The binder, a nanobody, covered a helical face of Antigen 84 from Acidipropionibacterium, where small and hydrophobic side chains lay among acidic ones, together with neighbouring loops bearing arginines. All structures and outcomes were computed, so every gain or loss in binding is a prediction rather than a measurement.

Target sequence: MTSDLPITPAEIQSVRFSAGHRGDYRTGDVDAFLDALIAEVRSDRPIDQMLSDARFRMATKRDQAYPAREVDDFITGLRGRPVQATDDSSIFDAAPYTPPHHSIWSRLTGR

Starting nanobody: EVQLVESGGGLVQAGGSLRLSCVASGIILSDYMSAWYRQPPGNERDWVATIINEKPYYADSVKGRFTVSRDNAKNTLYLQMNSLEPEDTATYYCWDSEENIWGQGTLVTVSS

This is the structural model for those sequences.
Amino acid sequence: MTSDLPITPAEIQSVRFSAGHRGDYRTGDVDAFLDALIAEVRSDRPIDQMLSDARFRMATKRDQAYPAREVDDFITGLRGRPVQATDDSSIFDAAPYTPPHHSIWSRLTGR
Amino acid sequence: EVQLVESGGGLVQAGGSLRLSCVASGIILSDYMSAWYRQPPGNERDWVATIINEKPYYADSVKGRFTVSRDNAKNTLYLQMNSLEPEDTATYYCWDSEENIWGQGTLVTVSS
């Protein structure tokens, strides 16, 4: 089984992928799906059906892409884990809070 | 030419309602995934709502007040906004997965 740790909004917000190629997954599809997934986790709702239904359209030569393997590995690592709706504010220490960015923020590493 | 055109924005008093439309031309809206984002004045673009395979998902700040829907016969994505608050003031953008494209935006101003 994958990790016993609960899925948090921060885990999903923080994931980064390398640059993919034509035939990998369109970045927009992946980012929009993950934004919606964060909302379900924050609402303390089960996400296993949503994860099972995840499908992403292939990137064409004109699209930015995430490697399909990296996206698939991430989604597989979420399956079967409980959700923890607690957001960053409940675990906030003395460190400054940095607000999360949404889909205009690319999840690409080194970009 | 492929484009998304948002409309329905305007000035409305707090507590009011607006319905935004996003009409696609040159493409057919995806059966899979479409979304609304907004950019408040002087701030970053924030996610508002996504519809995935007919199931809607919402940011916490709009849940219960906004409804996203898609009418494939009219090639149009909608955002019904009720109980509007001044914090909802923003330029609203639609997005569709078919071409990974954005519209030009429609301004919503909510006054006290």

Numbering is sequential along each chain. Changed residues belong to the binder, and the partners they touched belong to the target.

## Step 1: positions 32, 50 and 53

The first step changed tyrosine 32 to phenylalanine, threonine 50 to glutamate and asparagine 53 to tyrosine. Tyr32, in CDR1, had rested on Arg55 and hydrogen-bonded to its backbone; in CDR2, Thr50 had grazed Ala32 and Ala36, and Asn53 had grazed Arg55. The combination was predicted to be very damaging, with no reliable bound structure. Losing the hydroxyl or placing a charge beside alanines may have contributed.

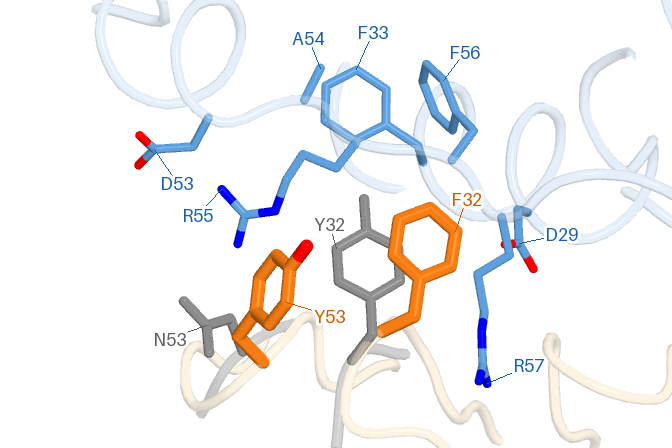
Tyrosine 32 to phenylalanine and asparagine 53 to tyrosine, laid onto the earlier pose near target Asp53 to Arg57, with old side chains gray, new ones orange and target residues blue. Here and below, any dashes link polar atoms that lie close in one sampled model; the description keeps to bonds found in a majority of the models.

## Step 2: position 97

In CDR3, serine 97 to aspartate altered a residue whose backbone had hydrogen-bonded to Arg26. This was predicted to be helpful and gave the new parent sequence. Asp97 packed against Arg26 and formed a salt bridge with it. Binder Asp96 also paired with target Arg57, although binder Glu98 lost its backbone bond to Arg26. Negative charge probably suited these arginines.

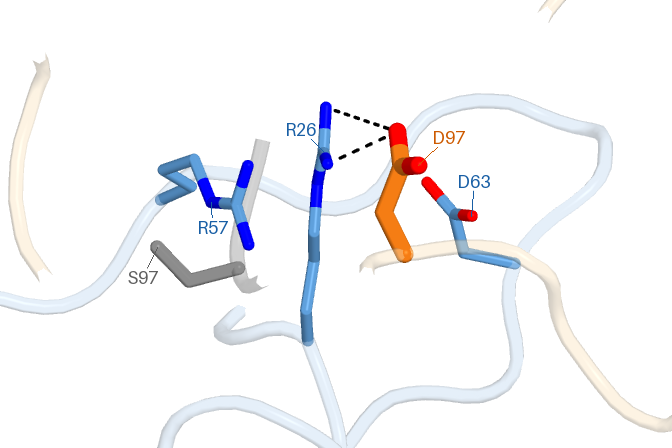
Serine 97 to aspartate, near target Arg26 and Arg57.

## Step 3: position 50

Threonine 50 to isoleucine enlarged a side chain that had only brushed Ala32 and Ala36. The change was predicted to be strongly harmful, and the complex could not be modelled confidently. The contacts did not explain this, since alanines usually suit a hydrophobic neighbour.

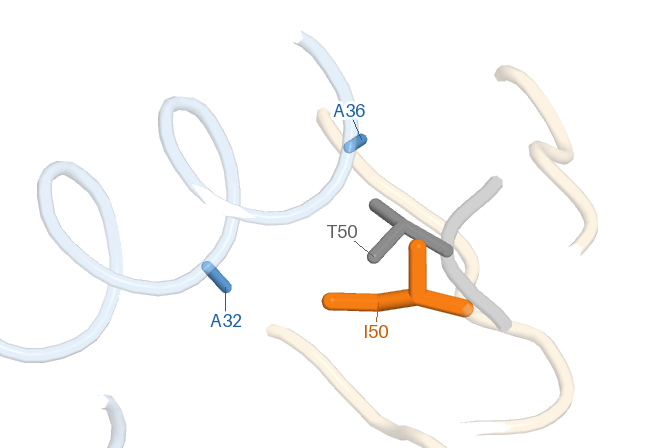
Threonine 50 to isoleucine, beside target Ala32 and Ala36.

## Step 4: positions 28, 33, 57 and 99

This step combined isoleucine 28 to threonine, methionine 33 to valine, tyrosine 57 to phenylalanine and glutamate 99 to tyrosine. Met33 had packed against Asp29, Ala32, Phe33 and Phe56, and Tyr57 against Ala36, Glu40 and Met50; the others had no lasting partners. The set was predicted to be harmful, leaving the binding mode uncertain. Valine may have lacked methionine's reach, though that change was not isolated.

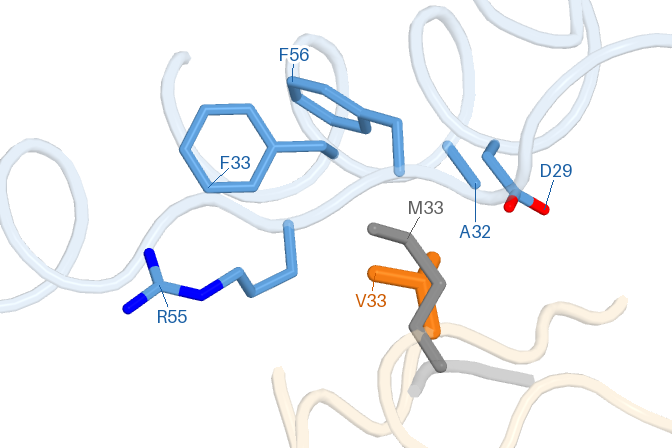
Methionine 33 to valine, near target Asp29, Ala32, Phe33 and Phe56.

## Step 5: position 100

Asparagine 100 to isoleucine removed a CDR3 amide that had touched and hydrogen-bonded to Gln64. It was predicted to be harmless but no improvement, so the parent sequence stayed. Ile100 leaned on Lys61 instead, while binder Trp95 lost contact with target Ile104. The bond to Gln64 appeared dispensable.

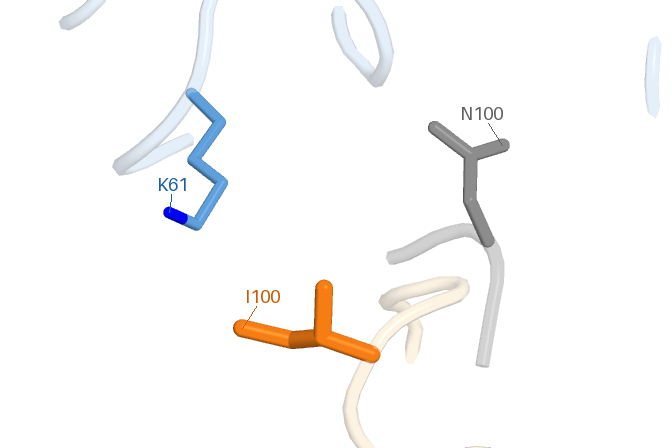
Asparagine 100 to isoleucine, beside target Lys61.

## Step 6: positions 32, 57 and 100

Tyrosine 32 to phenylalanine and tyrosine 57 to phenylalanine accompanied asparagine 100 to aspartate. In this parent sequence, Tyr32 lay on Ala54 and Arg55 and bonded to the backbone of Asp53; Tyr57 touched Ala36, Glu40 and Met50, and Asn100 touched Gln64. Together they were predicted to be severely damaging, and no dependable complex emerged. Phe32 could not have kept the hydroxyl's bond, which was one possible cause.

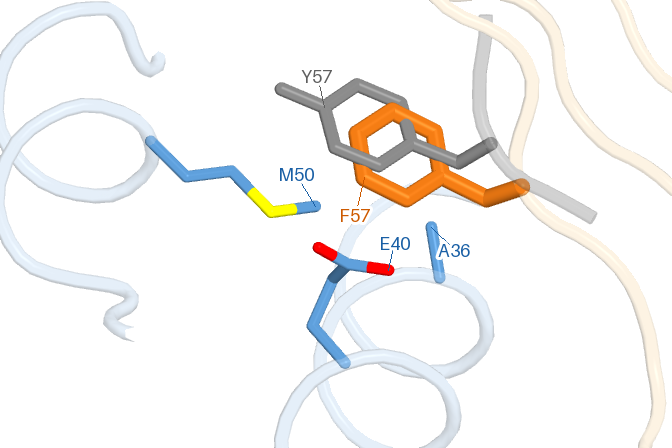
Tyrosine 57 to phenylalanine, near target Ala36, Glu40 and Met50.

## Step 7: position 52

Isoleucine 52 to valine shortened a CDR2 side chain that had packed against Phe33. Removing this single carbon was predicted to be very harmful, and the binder's placement became uncertain. Hydrophobic contact works only at short range, so valine may have fallen short of the ring.

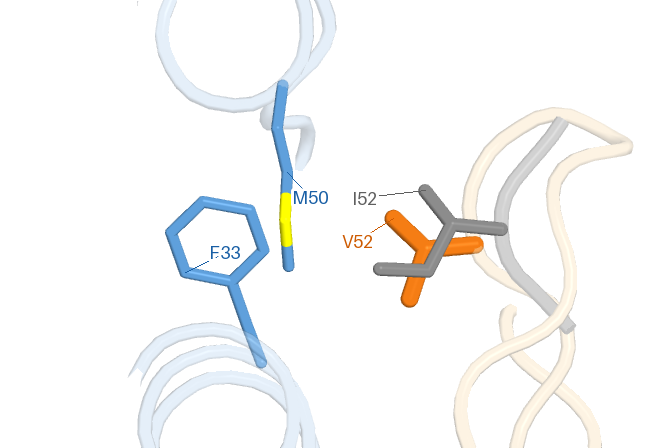
Isoleucine 52 to valine, near target Phe33 and Met50.

## Step 8: positions 27, 32, 98 and 100

Next came isoleucine 27 to phenylalanine, tyrosine 32 to valine, glutamate 98 to glutamine and asparagine 100 to phenylalanine. Ile27 had skimmed Arg57, Tyr32 had engaged Asp53 to Arg55, Glu98 had no steady partner, and Asn100 had bonded to Gln64. The group was predicted to be damaging and gave no trustworthy pose. Val32, lacking both ring and hydroxyl, was a plausible contributor.

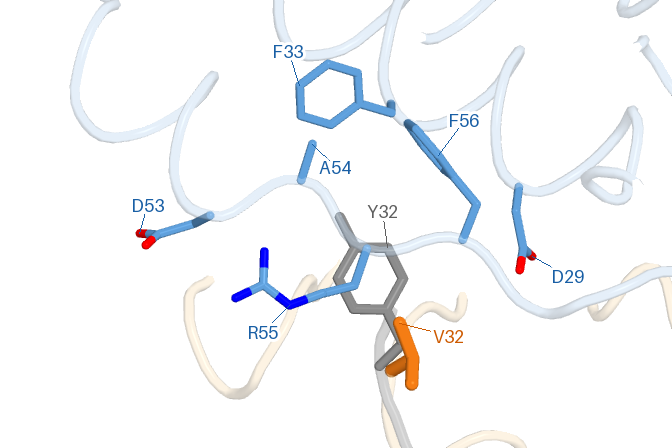
Tyrosine 32 to valine, near target Asp53, Ala54 and Arg55.

## Step 9: positions 32, 97 and 98

Tyrosine 32 to asparagine, aspartate 97 to asparagine and glutamate 98 to arginine were made together. Tyr32 had held the Asp53 to Arg55 loop and Asp97 had paired with Arg26, whereas Glu98 lacked stable contacts. The result was predicted to be highly harmful, without a settled binding mode. Besides the lost ring, a more positive CDR3 may have been repelled by the target's arginines.

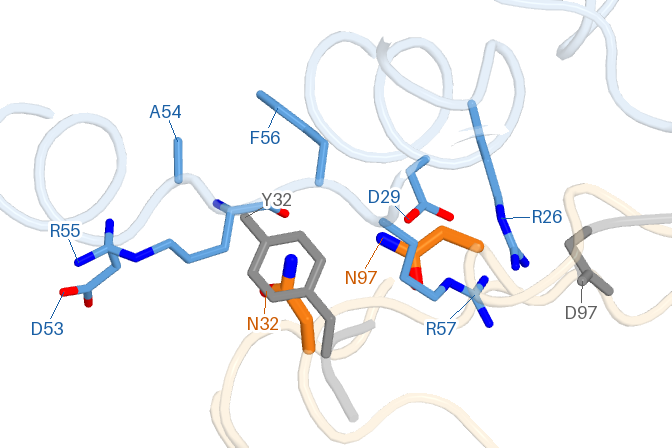
Aspartate 97 to asparagine and tyrosine 32 to asparagine, laid onto the earlier pose near target Arg26, Arg55 and Arg57.

## Step 10: positions 32, 57 and 58

Here tyrosine 32 to aspartate joined tyrosine 57 to leucine and tyrosine 58 to phenylalanine. Tyr32 had rested on Ala54 and Arg55, Tyr57 on Ala36, Glu40 and Met50, and Tyr58 lightly on Ala39. This was predicted to be very damaging, and no arrangement was convincing. The loss of broad aromatic surfaces at binder positions 32 and 57 may have been responsible.

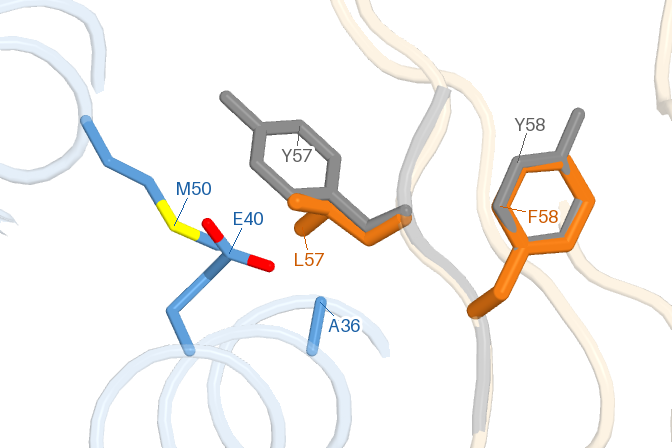
Tyrosine 57 to leucine and tyrosine 58 to phenylalanine, laid onto the earlier pose near target Ala36, Glu40 and Met50.

## Step 11: position 97

Aspartate 97 to glutamate lengthened the side chain that had formed a salt bridge with Arg26. Despite the conserved charge, it was predicted to be strongly harmful, with no reliable pose. The extra methylene may have misplaced the carboxylate, perhaps towards the target's acidic Asp29 or Asp63.

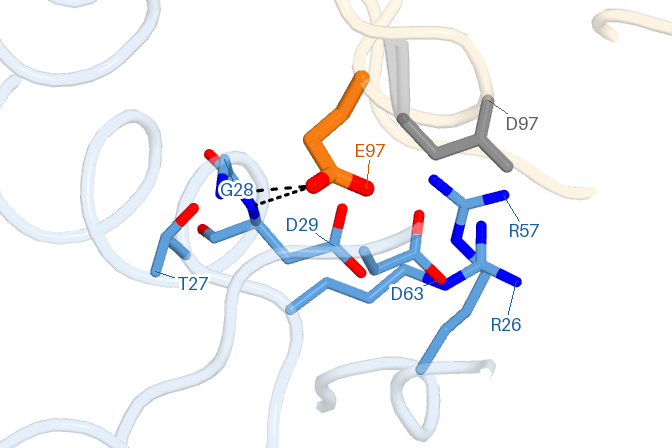
Aspartate 97 to glutamate, near target Arg26, Asp29, Arg57 and Asp63.

## Step 12: positions 50, 57, 97 and 98

This step combined threonine 50 to isoleucine, tyrosine 57 to phenylalanine, aspartate 97 to glutamine and glutamate 98 to asparagine. Thr50 had grazed Ala32 and Ala36, Tyr57 had covered Ala36, Glu40 and Met50, Asp97 had paired with Arg26, and Glu98 had no regular partner. The set was predicted to be greatly advantageous and became the parent sequence.

The binder shifted. Ile50 packed against both alanines, and Phe57 added Ala39 to its partners. Gln97 hydrogen-bonded to Asp29 and the backbone of Arg55, while its own backbone bonded to Arg26 and Arg57; the backbone of Asn98 also bonded to Arg57. Binder Asp31 and Lys55 gained salt bridges with target Arg55 and Glu40, respectively, although Lys55 neared the like-charged target Arg45. In the framework, Tyr37 lost its bond to target Asp35, and Trp47 left target Ala36 and Ala39.

Unlike glutamate, glutamine can donate hydrogen bonds, which may have suited Asp29. No single change could be credited, however, and Ile50, harmful alone, apparently depended on its companions.

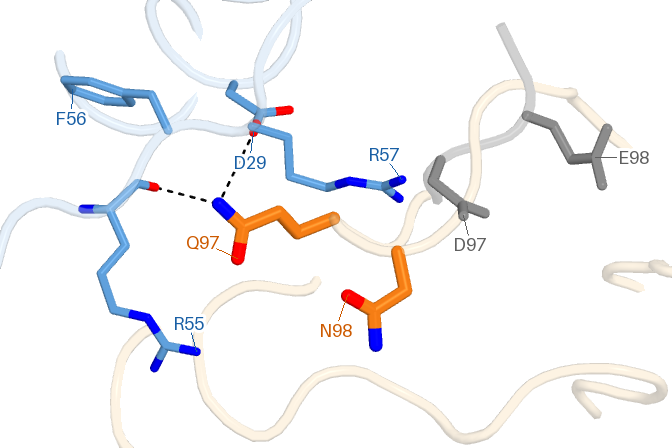
Aspartate 97 to glutamine and glutamate 98 to asparagine, near target Asp29, Arg55 and Arg57.

## Step 13: position 32

Tyrosine 32 to leucine replaced a residue that packed against Ala54 and Arg55 and now bonded to the Arg55 backbone. The substitution was predicted to be severely damaging, leaving the pose in doubt. Hydrophobic bulk alone seemed insufficient, suggesting a need for the ring, the hydroxyl or both.

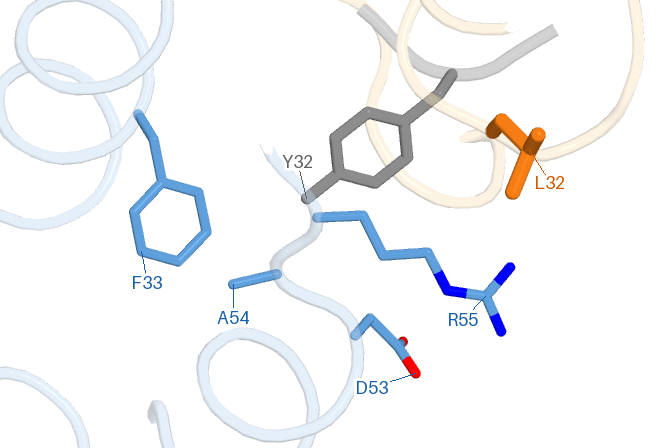
Tyrosine 32 to leucine, near target Ala54 and Arg55.

## Step 14: positions 31, 32 and 50

Aspartate 31 to tyrosine was combined with tyrosine 32 to tryptophan and isoleucine 50 to valine. Asp31 had paired with Arg55, Tyr32 had gripped the same loop, and Ile50 had covered Ala32 and Ala36. These changes were predicted to be very harmful, and no credible complex was obtained. The lost charge, altered ring or reduced packing could each have mattered.

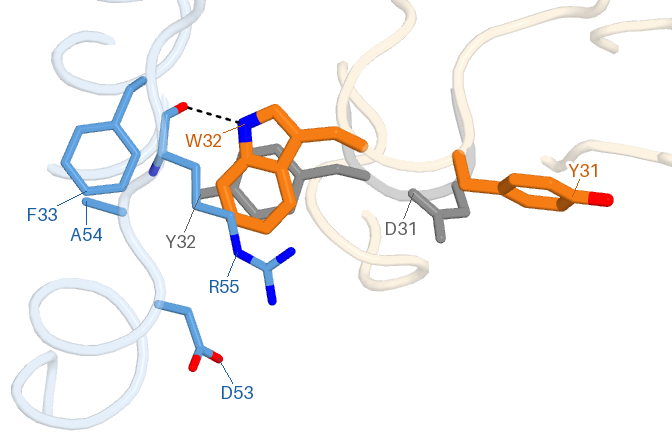
Tyrosine 32 to tryptophan and aspartate 31 to tyrosine, near target Ala54 and Arg55.

## Step 15: positions 58, 99 and 100

Tyrosine 58 to isoleucine, glutamate 99 to alanine and asparagine 100 to aspartate altered residues with only glancing contacts: Tyr58 with Ala39, Glu99 with Arg26 and Arg57, and Asn100 with Arg26 and Asp63. The trio was predicted to be helpful and was carried forward as the parent sequence. Ile58 and Ala99 remained marginal, but Asp100 formed salt bridges with Arg26 and Arg57. Moving the acid along CDR3 was the likeliest explanation, though it was not tested separately.

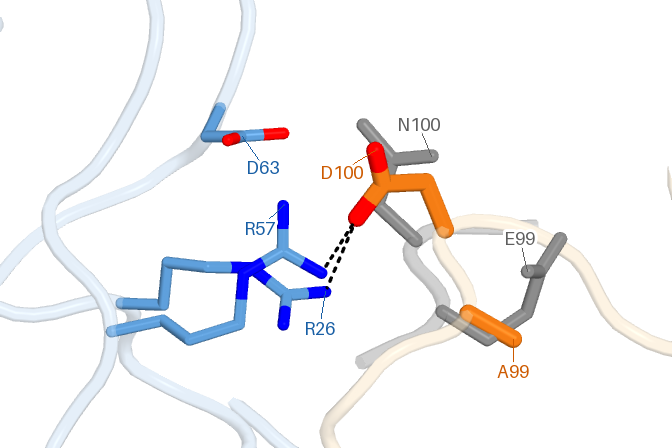
Asparagine 100 to aspartate and glutamate 99 to alanine, near target Arg26, Arg57 and Asp63.

## Step 16: positions 31, 53, 58 and 95

Aspartate 31 to asparagine, asparagine 53 to arginine, isoleucine 58 to leucine and tryptophan 95 to glutamine followed. Asp31 had paired with Arg55, Asn53 and Ile58 had brushed Arg55 and Ala39 respectively, and Trp95 had lain across Gly28, Asp29 and Ala32. The variant was predicted to be highly damaging and could not be placed confidently. Glutamine probably covered that shallow surface poorly, and added positive charge may have repelled target Arg55.

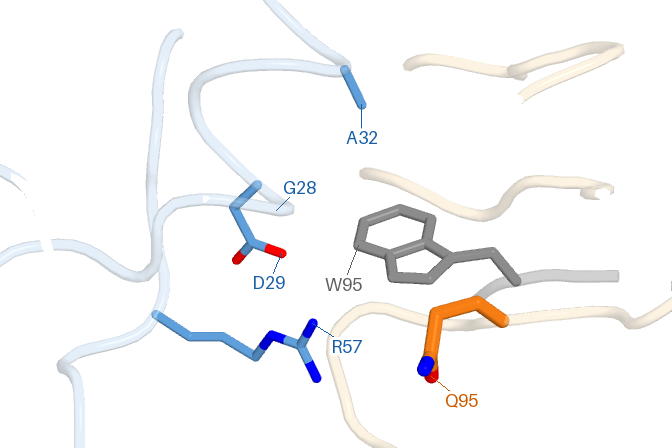
Tryptophan 95 to glutamine, near target Gly28, Asp29 and Ala32.

## Step 17: positions 32, 55, 57 and 97

This step joined tyrosine 32 to tryptophan, lysine 55 to arginine, phenylalanine 57 to tyrosine and glutamine 97 to isoleucine. Tyr32 had held Ala54 and Arg55, Lys55 had paired with Glu40, Phe57 had spanned Ala36, Ala39, Glu40 and Met50, and Gln97 had bonded to Arg26, Asp29, Arg55 and Arg57. Together they were predicted to be strongly harmful, with the binding mode unresolved. Isoleucine could not reproduce glutamine's side-chain hydrogen bonds, one of several possible causes.

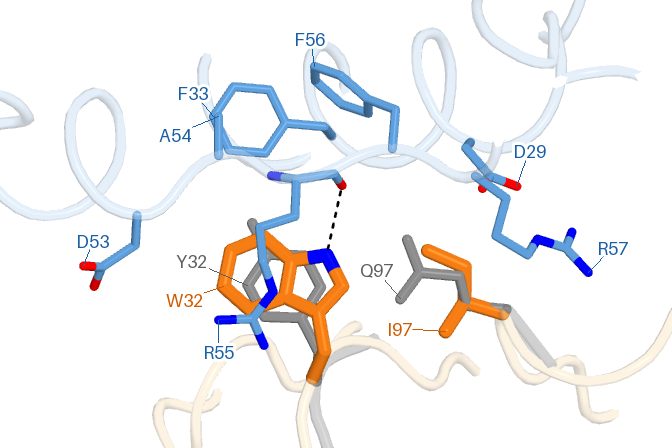
Glutamine 97 to isoleucine and tyrosine 32 to tryptophan, near target Asp29, Arg55 and Arg57.

## What the target favored

The best design came from step 15. It had a confidently modelled interface and was predicted to bind far better than the start, carrying Ile50, Phe57, Ile58, Gln97, Asn98, Ala99 and Asp100.

Final nanobody: EVQLVESGGGLVQAGGSLRLSCVASGIILSDYMSAWYRQPPGNERDWVAIIINEKPFIADSVKGRFTVSRDNAKNTLYLQMNSLEPEDTATYYCWDQNADIWGQGTLVTVSS

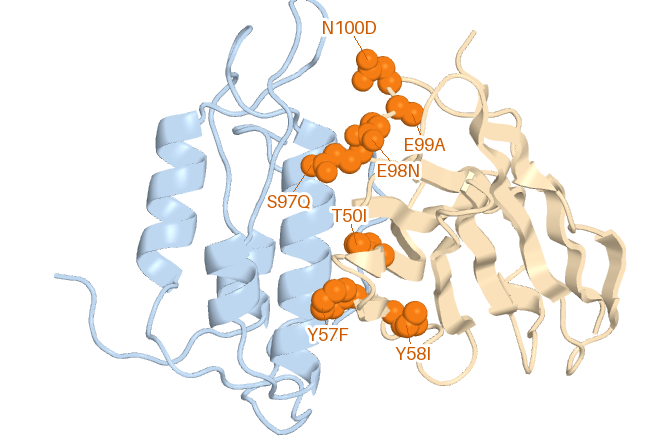
The final complex, with the target pale blue, the binder pale orange and side chains differing from the start as orange spheres.

Against the target helix, the predictions favored hydrophobic and aromatic side chains: binder Met33, Ile52, Phe57 and Trp95, with Ile50 only alongside the other step 12 changes. At the target's loops they favored Tyr32 and Asp31 against Arg55, Gln97 linking Asp29 to the Arg55 backbone, and Asp100 between Arg26 and Arg57. Binder Lys55 and Asp60 added salt bridges to target Glu40 and Arg42, though much of this picture rested on modelled contacts and grouped changes.

The predictions argued against replacing binder Tyr32, since every variant lacking it fared worse, and against shortening Ile52 or placing glutamate at position 97. More tentatively, they disfavored shrinking Met33 or Trp95 and bringing positive charge near the target's loop arginines.